The target is an anti-sigma factor antagonist from Allokutzneria.

Target sequence: MSVDPLTVTARAEDDRWLVAFSGPVDLATRAPFTAALDRAAERGERAVVLDLTAVTFMGSTALWGLVRLHQRLREQNRDLRLVAAHDAVLLPLRVTGLDAEFAVTAP

Starting binder, a nanobody numbered sequentially along its chain: QVQLVESGGGLVQPGGSLRLSCAASGIDFSRVNAGWYRQAPGKQRELVARSTSDGRTKYADSVKGRFTISRDNDKSTVYLQMNSLKPEDTAVYYCNILLLLDGSRGIFASWGQGTQVTVSS

Predicted structure:
């Protein structure tokens, strides 16, 4: 049996930094998730778009990272958008009240 | 164990005022972001106002100028002063707290049970 990894891809497109995640975001995958968010915060594009449509689980560490990224981008006058469609992402955001804090769009 | 108790809801005529309170126990309130959300029948729950631990506030456009969020960290309480109430403000109002945990890089969130606000002539 194998542990499900978190796959991360990223690219620049116009004035946006696009980051796509596939797999679970939990304590075991926190390091690559956090690294991807840190890299996004260090970029210069006006907006960061996180594609979470292939994320299979979002734990407390994922939510922590998103709030931190949002705070950092706000301080830099940059935008954060989350792309999500499934309850694996939408439900954790809703039950914590964070769904009102982020710009969340369907793919 | 964290507990949140809302109070102050009720029936009021258009143009009236109410003050909601949410008392928290079991948590260091000086470190939490606290807010008020509301849910009308058949609608999604929406943010009304939020007070962050670092002193920032945020309001829904529909309530700006009429509602004021405040907090008293010594009493572990967040308040929502609602003035110039309108029928469209009718909803169940919920208190929410959120804390970013140091060291563990986790979050803690909790909701109150809700208090009904009804604005009707």
């Amino acid at each position: 049996m194998s542990v499900d990894p978190l796959t991360v891809t990223a690219r620049a497109e116009d004035d946006r930094w696009l980051v796509a995640f596939s797999g679970p975001v939990d304590l075991a995958t926190r390091a690559p998730f956090t690294a991807a968010l840190d890299r996004a915060a260090e970029r210069g594009e006006r907006a960061v778009v996180l594609d979470l449509t292939a994320v299979t689980f979002m734990g407390s560490t994922a939510l922590w990272g998103l709030v931190r990224l949002h705070q950092r981008l706000r301080e830099q006058n940059r935008d954060l958008r989350l792309v999500a469609a499934h309850d694996a992402v939408l439900l954790p955001l809703r039950v914590t009240g964070l769904d009102a804090e982020f710009a969340v769009t369907a793919p | 164990q964290v507990q949140l108790v809302e109070s102050g809801g009720g029936l009021v005529q258009p143009g009236g005022s109410l003050r909601l309170s949410c008392a928290a126990s079991g948590i260091d309130f000086s470190r939490v972001n606290a807010g008020w959300y509301r849910q009308a029948p058949g609608k999604q729950r929406e943010l009304v106002a939020r007070s962050t631990s670092d002193g920032r506030t945020k309001y829904a456009d529909s309530v700006k100028g009429r509602f004021t969020i405040s907090r008293d960290n010594d009493k572990s309480t967040v308040y929502l002063q609602m003035n110039s109430l309108k029928p469209e403000d009718t909803a169940v109002y919920y208190c929410n707290i959120l804390l970013l945990l140091d060291g563990s890089r986790g979050i803690f969130a909790s909701w109150g049970q809700g208090t009904q606000v009804t604005v009707s002539s």

Every structure and every verdict on binding below comes from computation; none of it has been measured.

## Round 1: L100G and I107S

Imagine a version of this binder that differs from the incumbent, here the starting design, only by L100G and I107S, both in CDR3. How would its affinity for the target compare?

Prediction: Much lower affinity than the reference is expected, so the starting design remains the incumbent. In it, the binder's L100 rests against the target's W64 and V67, while I107 covers L63, W64 and T96 and makes a backbone H-bond to S60. The model finds no reliable placement for the variant, so there are no new contacts to compare. A likely reason is the loss of greasy surface, since glycine has no side chain and serine's is small and polar. The two mutations come together, so neither can be blamed alone.

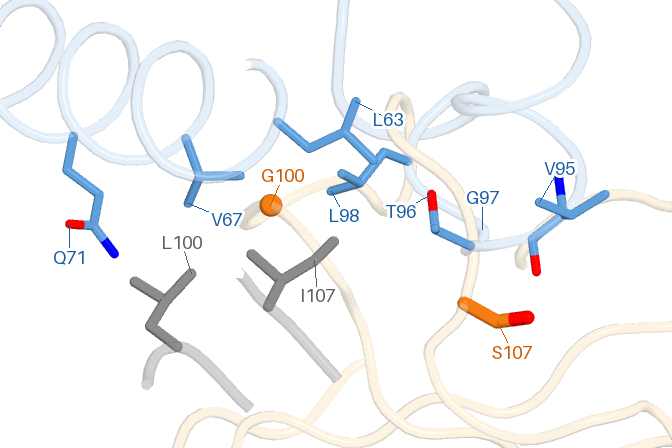
Close-up of L100G and I107S laid onto the earlier design's pose, with the old side chains gray, the new ones orange and target residues L63, V67, Q71, V95, T96, G97 and L98 blue. Only one of the repeated predictions is pictured each time, with dashes for its possible hydrogen bonds; only those that persist from model to model count as bonds in the text.

## Round 2: G103P

What is the expected affinity change for the G103P variant, a single mutation in CDR3?

Prediction: An increase, and G103P becomes the incumbent. The binder's G103 has no lasting contact with the target, whereas P103 sits against the target's W64. The binder's R105 gives up its own contact with W64 in the same model. The gain probably reflects a nonpolar ring meeting an aromatic surface where glycine has nothing to offer.

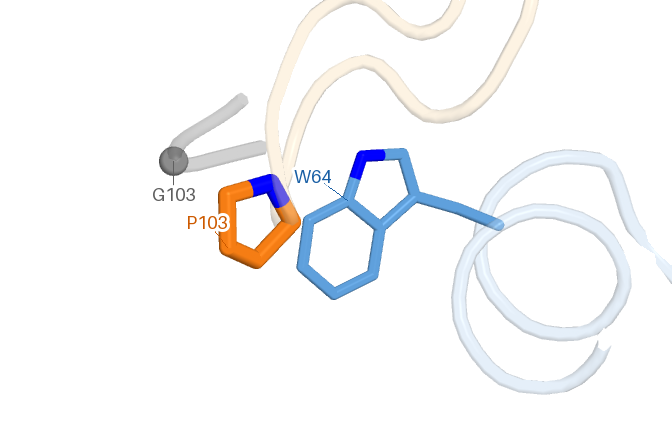
Close-up of G103P, with the old binder laid onto the new pose and target residue W64 shown.

## Round 3: N33W and R56L

Would it be possible to say how binding shifts, if at all, when the incumbent takes on N33W in CDR1 and R56L in CDR2?

Prediction: It shifts upward, and the double variant becomes the incumbent. The binder's N33 has no lasting contact, but W33 lies against the target's V67, Q71 and E101. At position 56, arginine touches the target's R74 despite carrying the same charge; leucine keeps the touch without the charge. The binder's R50 also gains an H-bond to the backbone of G97, while L100 loses W64 but keeps V67. More nonpolar contact and less repulsion are plausible reasons, though the round cannot say how much each mutation contributes.

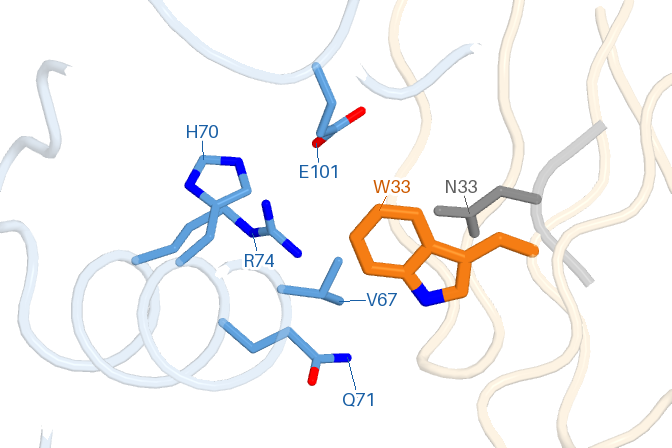
Close-up of N33W, with target residues V67, H70, Q71, R74 and E101 shown.

## Round 4: K58R and I107V

Imagine a version of this binder that differs from the incumbent only by K58R in CDR2 and I107V in CDR3. How would its affinity for the target compare?

Prediction: Comparable affinity is expected, roughly unchanged, and the incumbent stays. R58 repeats lysine's H-bond to the backbone of the target's A100. V107 keeps the backbone H-bond to S60 and the contacts with L63 and W64, but no longer reaches T96; the binder's L98 loses T96 too. Both swaps preserve the character of the side chain, positive in one case and branched and nonpolar in the other, which may be why so little changes.

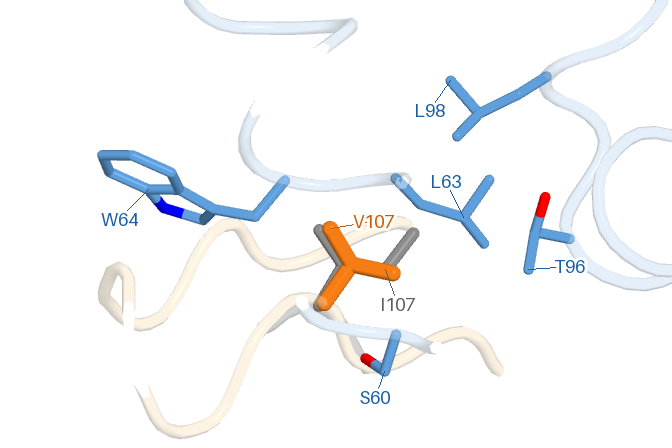
Close-up of I107V, with target residues S60, L63, W64, T96 and L98 shown.

## Round 5: T52L and L100D

What is the expected affinity change for the variant carrying T52L in CDR2 and L100D in CDR3?

Prediction: A large decrease, so the incumbent stays. The binder's T52 only grazes the target's R74, while L100 rests against V67. The variant yields no pose worth trusting, and its contacts cannot be read. A charged aspartate is a poor match for nonpolar V67, which offers one likely reason, but T52L is present as well and the round does not separate them.

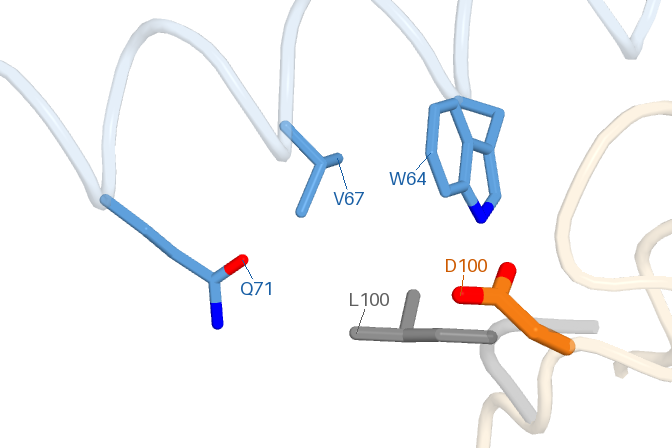
Close-up of L100D laid onto the earlier design's pose, with target residues W64, V67 and Q71 shown.

## Round 6: L101V and I107Y

Would it be possible to say how binding shifts, if at all, with L101V and I107Y, two mutations in CDR3?

Prediction: It shifts far downward, and the incumbent stays. Y107 still touches the target's L63 and T96, and now S60, but it loses W64 and the backbone H-bond to S60. Elsewhere, R50 loses its H-bond to the backbone of G97. There are gains too: V101 makes a backbone H-bond to W64, and L100 and P103 pick up new contacts. Tyrosine's bulk may disturb the fit at 107, but the contacts do not fully explain so large a drop, and the mutations are not separated.

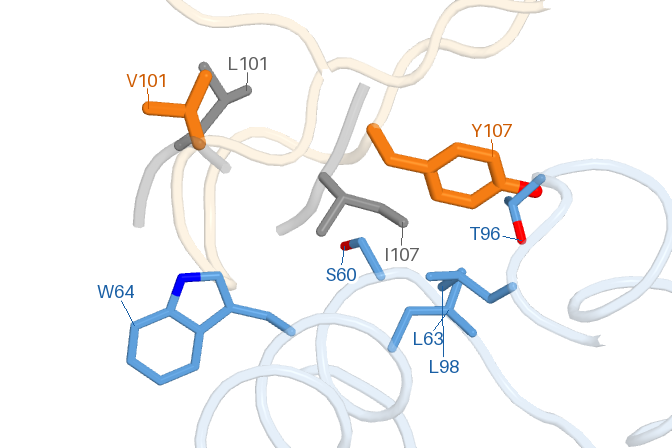
Close-up of L101V and I107Y, with target residues S60, L63, W64, T96 and L98 shown.

## Round 7: I107N

Imagine a version of this binder that differs from the incumbent only by I107N in CDR3. How would its affinity for the target compare?

Prediction: Much lower affinity than the reference is expected, and the incumbent stays. The binder's I107 covers the target's L63, W64 and T96 and holds S60 through a backbone H-bond. With asparagine there, the model cannot settle on a dependable pose. This mutation stands alone, so the drop belongs to it; the likely cause is a polar side chain facing a largely nonpolar patch.

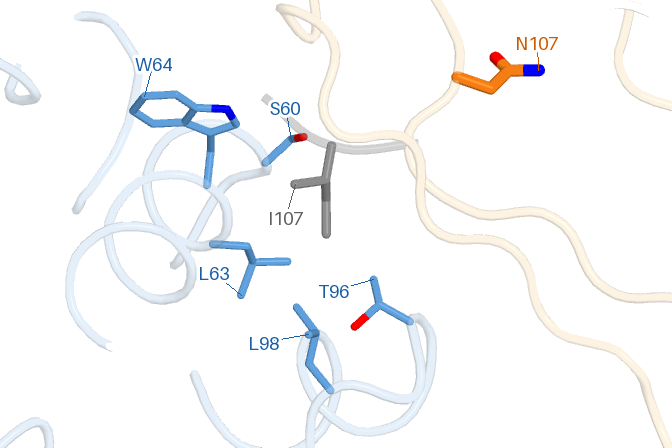
Close-up of I107N laid onto the earlier design's pose, with target residues S60, L63, W64, T96 and L98 shown.

## Round 8: P103S and I107P

What is the expected affinity change for the variant with P103S and I107P, both in CDR3?

Prediction: A decrease, and the incumbent stays. S103 keeps contact with the target's W64 and adds an H-bond to R30. P107 still meets L63 and W64, and touches S60, but its backbone H-bond to S60 is gone, as is its contact with T96. The binder's L98 also loses T96. The losses around 107 may outweigh the new bond at 103, though the pairing leaves that unproven.

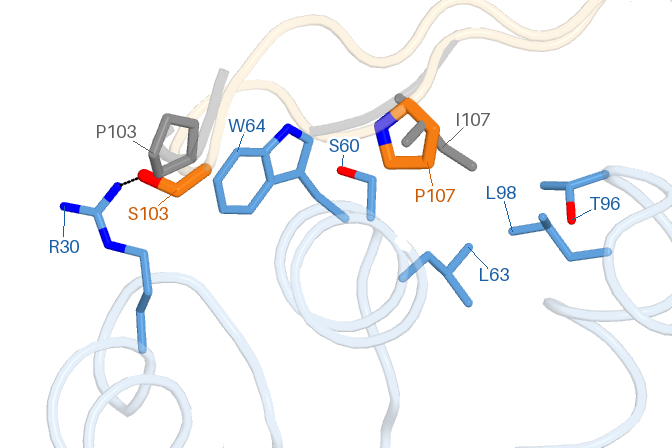
Close-up of P103S and I107P, with target residues R30, S60, L63, W64, T96 and L98 shown.

## Round 9: K58V

Would it be possible to say how binding shifts, if at all, with K58V, a single mutation in CDR2?

Prediction: It shifts downward, and the incumbent stays. The binder's K58 makes an H-bond to the backbone of the target's A100; V58 has no lasting contact at all. Valine's side chain cannot form an H-bond, which is the probable reason for the drop.

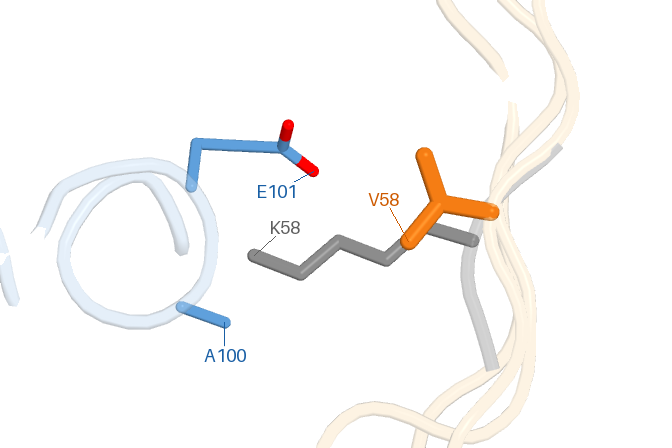
Close-up of K58V, with target residues A100 and E101 shown.

## Round 10: L100T and L101F

Imagine a version of this binder that differs from the incumbent only by L100T and L101F, neighbors in CDR3. How would its affinity for the target compare?

Prediction: Lower affinity than the reference is expected, and the incumbent stays. The binder's L100 rests against the target's V67, but T100 merely brushes W64. F101 does no more than the leucine before it, which also just grazes W64. I107 picks up V67 and keeps a backbone link to S60, while R50 loses its H-bond to the backbone of G97. Threonine is smaller and more polar than leucine, which may cost nonpolar contact, but L101F could contribute too.

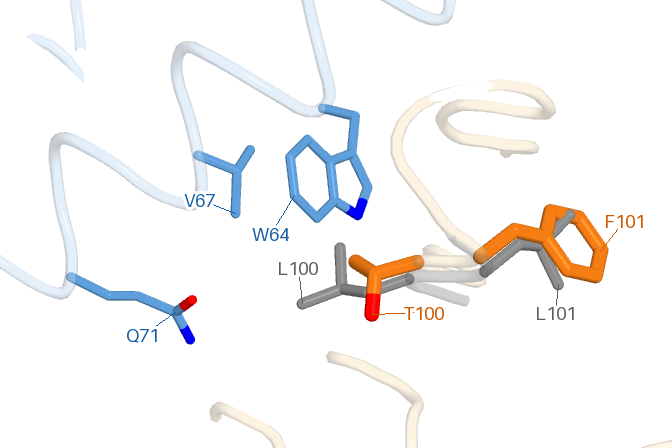
Close-up of L100T and L101F, with target residues W64, V67 and Q71 shown.

## Round 11: P103Y

What is the expected affinity change for the P103Y variant, a single mutation in CDR3?

Prediction: None to speak of, and the incumbent stays. The binder's P103 rests against the target's W64. Y103 does the same, and also touches R30 and T34 and forms an H-bond to R30. The contacts do not show why these additions bring no expected gain.

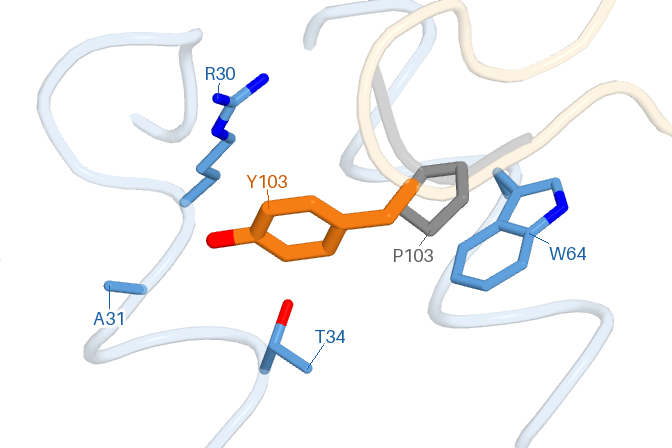
Close-up of P103Y, with target residues R30, A31, T34 and W64 shown.

## Round 12: L100N and G106E

Would it be possible to say how binding shifts, if at all, with L100N and G106E, both in CDR3?

Prediction: It shifts far downward, and the incumbent stays. The binder's L100 sits against the target's V67, and G106 lies lightly beside S60, T61 and W64. No trustworthy pose emerges for the variant. Polar asparagine suits V67 poorly, and glutamate puts bulk and charge where glycine has no side chain; either could be responsible.

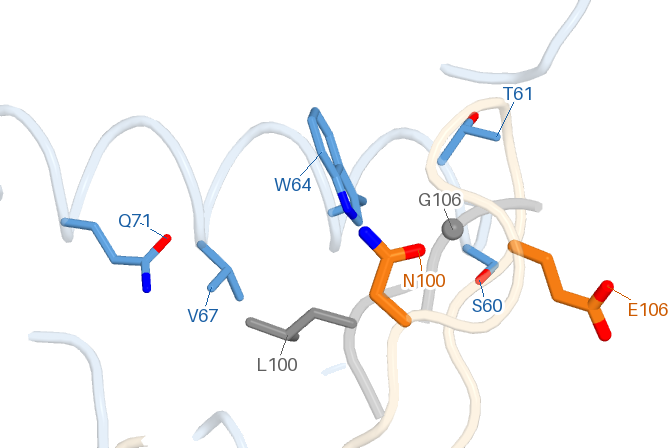
Close-up of L100N and G106E laid onto the earlier design's pose, with target residues S60, T61, W64, V67 and Q71 shown.

## Round 13: R50N and G106N

Imagine a version of this binder that differs from the incumbent only by R50N in CDR2 and G106N in CDR3. How would its affinity for the target compare?

Prediction: Much lower affinity than the reference is expected, and the incumbent stays. The binder's R50 forms a salt bridge with the target's E101 and an H-bond to the backbone of G97. The variant has no pose firm enough to interpret. Asparagine is uncharged and cannot replace the salt bridge, a likely part of the loss, but G106N shares the round.

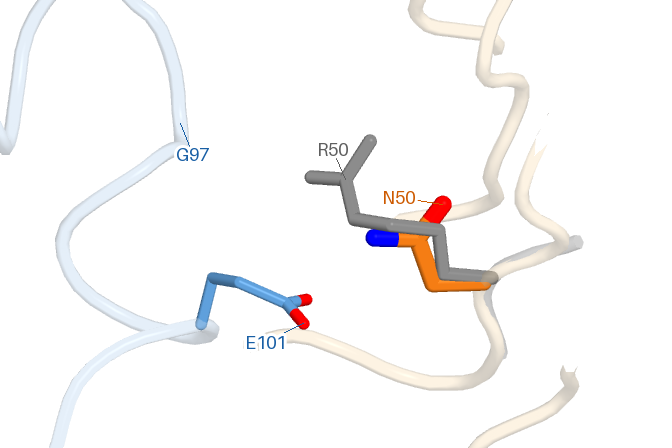
Close-up of R50N laid onto the earlier design's pose, with target residues G97 and E101 shown.

## Round 14: L98G and I107P

What is the expected affinity change for the variant with L98G and I107P, both in CDR3?

Prediction: A large decrease, and the incumbent stays. The binder's L98 touches the target's T96 and the target's own L98, while I107 covers L63, W64 and T96. The model gives the variant no dependable placement. Glycine removes a nonpolar side chain altogether, which probably hurts, but the share due to I107P is unknown.

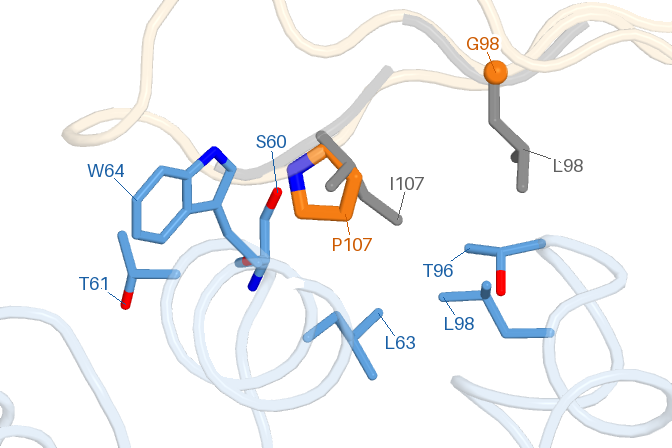
Close-up of L98G and I107P laid onto the earlier design's pose, with target residues S60, T61, L63, W64, T96 and L98 shown.

## Round 15: R50P and R105M

Would it be possible to say how binding shifts, if at all, with R50P in CDR2 and R105M in CDR3?

Prediction: It shifts far downward, and the incumbent stays. The binder's R50 pairs with the target's E101 and bonds to the backbone of G97; R105 makes a backbone H-bond to S60. The variant's pose is too uncertain to read. Proline has no charge to offer E101, a plausible reason, though R105M may also matter.

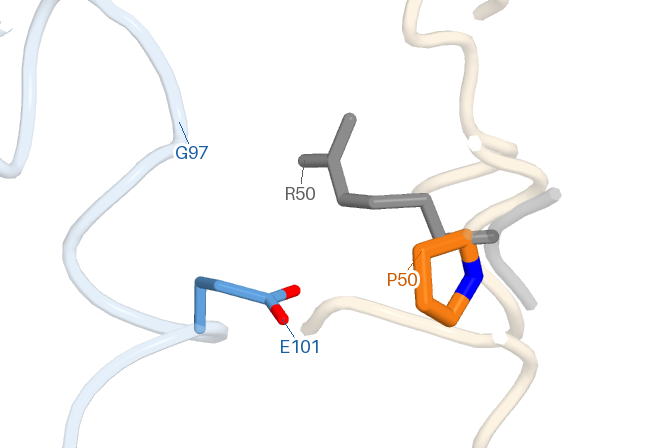
Close-up of R50P laid onto the earlier design's pose, with target residues G97 and E101 shown.

## Round 16: D102G and I107V

Imagine a version of this binder that differs from the incumbent only by D102G and I107V, both in CDR3. How would its affinity for the target compare?

Prediction: Higher affinity than the reference is expected, and this variant becomes the incumbent. G102 grazes the target's W64 just as D102 does. V107 keeps its backbone H-bond to S60 and its contacts with L63 and W64, but gives up T96, which the binder's L98 loses as well. The contacts therefore do not explain the gain, and the two mutations are not separated.

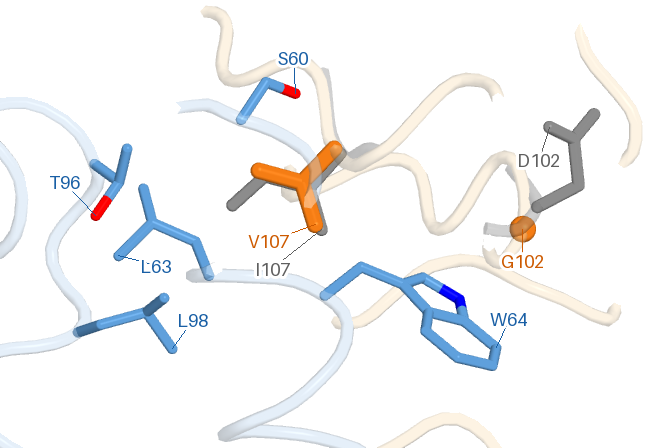
Close-up of D102G and I107V, with target residues S60, L63, W64, T96 and L98 shown.

## What this target wants from a binder

The best design overall is this last incumbent, which carries N33W, R56L, D102G, G103P and I107V and is predicted to bind far better than the start.

Final binder: QVQLVESGGGLVQPGGSLRLSCAASGIDFSRVWAGWYRQAPGKQRELVARSTSDGLTKYADSVKGRFTISRDNDKSTVYLQMNSLKPEDTAVYYCNILLLLGPSRGVFASWGQGTQVTVSS

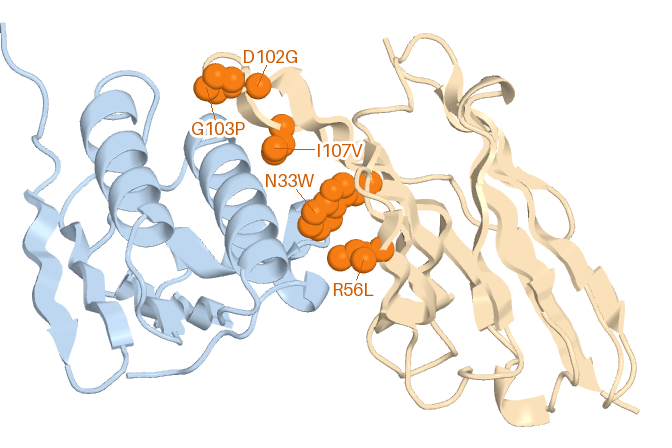
The whole final complex, with the target pale blue, the binder pale orange and the side chains that differ from the start shown as orange spheres.

The predictions favor a nonpolar CDR3 against the target's L63, W64 and V67. Position 107 matters most clearly: isoleucine and valine both serve, asparagine alone is very costly, and serine, tyrosine and proline appear only in losing pairs. Leucine looks best at 100, where glycine, aspartate, threonine and asparagine all lose, though always in company. Position 103 favors a side chain that can lie on W64; proline beats glycine, and tyrosine does about as well as proline.

Around this patch, the predictions favor a few polar anchors. Position 58 wants a side chain that can form an H-bond to the backbone of A100: lysine serves, arginine seems tolerated, and valine loses. Arginine at 50 suits the acidic E101, although both of its replacements are tested beside another mutation. Tryptophan at 33 and leucine at 56 are favored as a pair.

The things to avoid are polar side chains at 107 and, more tentatively, polar or missing side chains at 100, loss of the positive charge at 50, and anything larger than glycine at 106. The benefit of D102G with I107V remains unexplained. The framework contacts from Y37, L47 and W111 are never varied, so their importance stays open.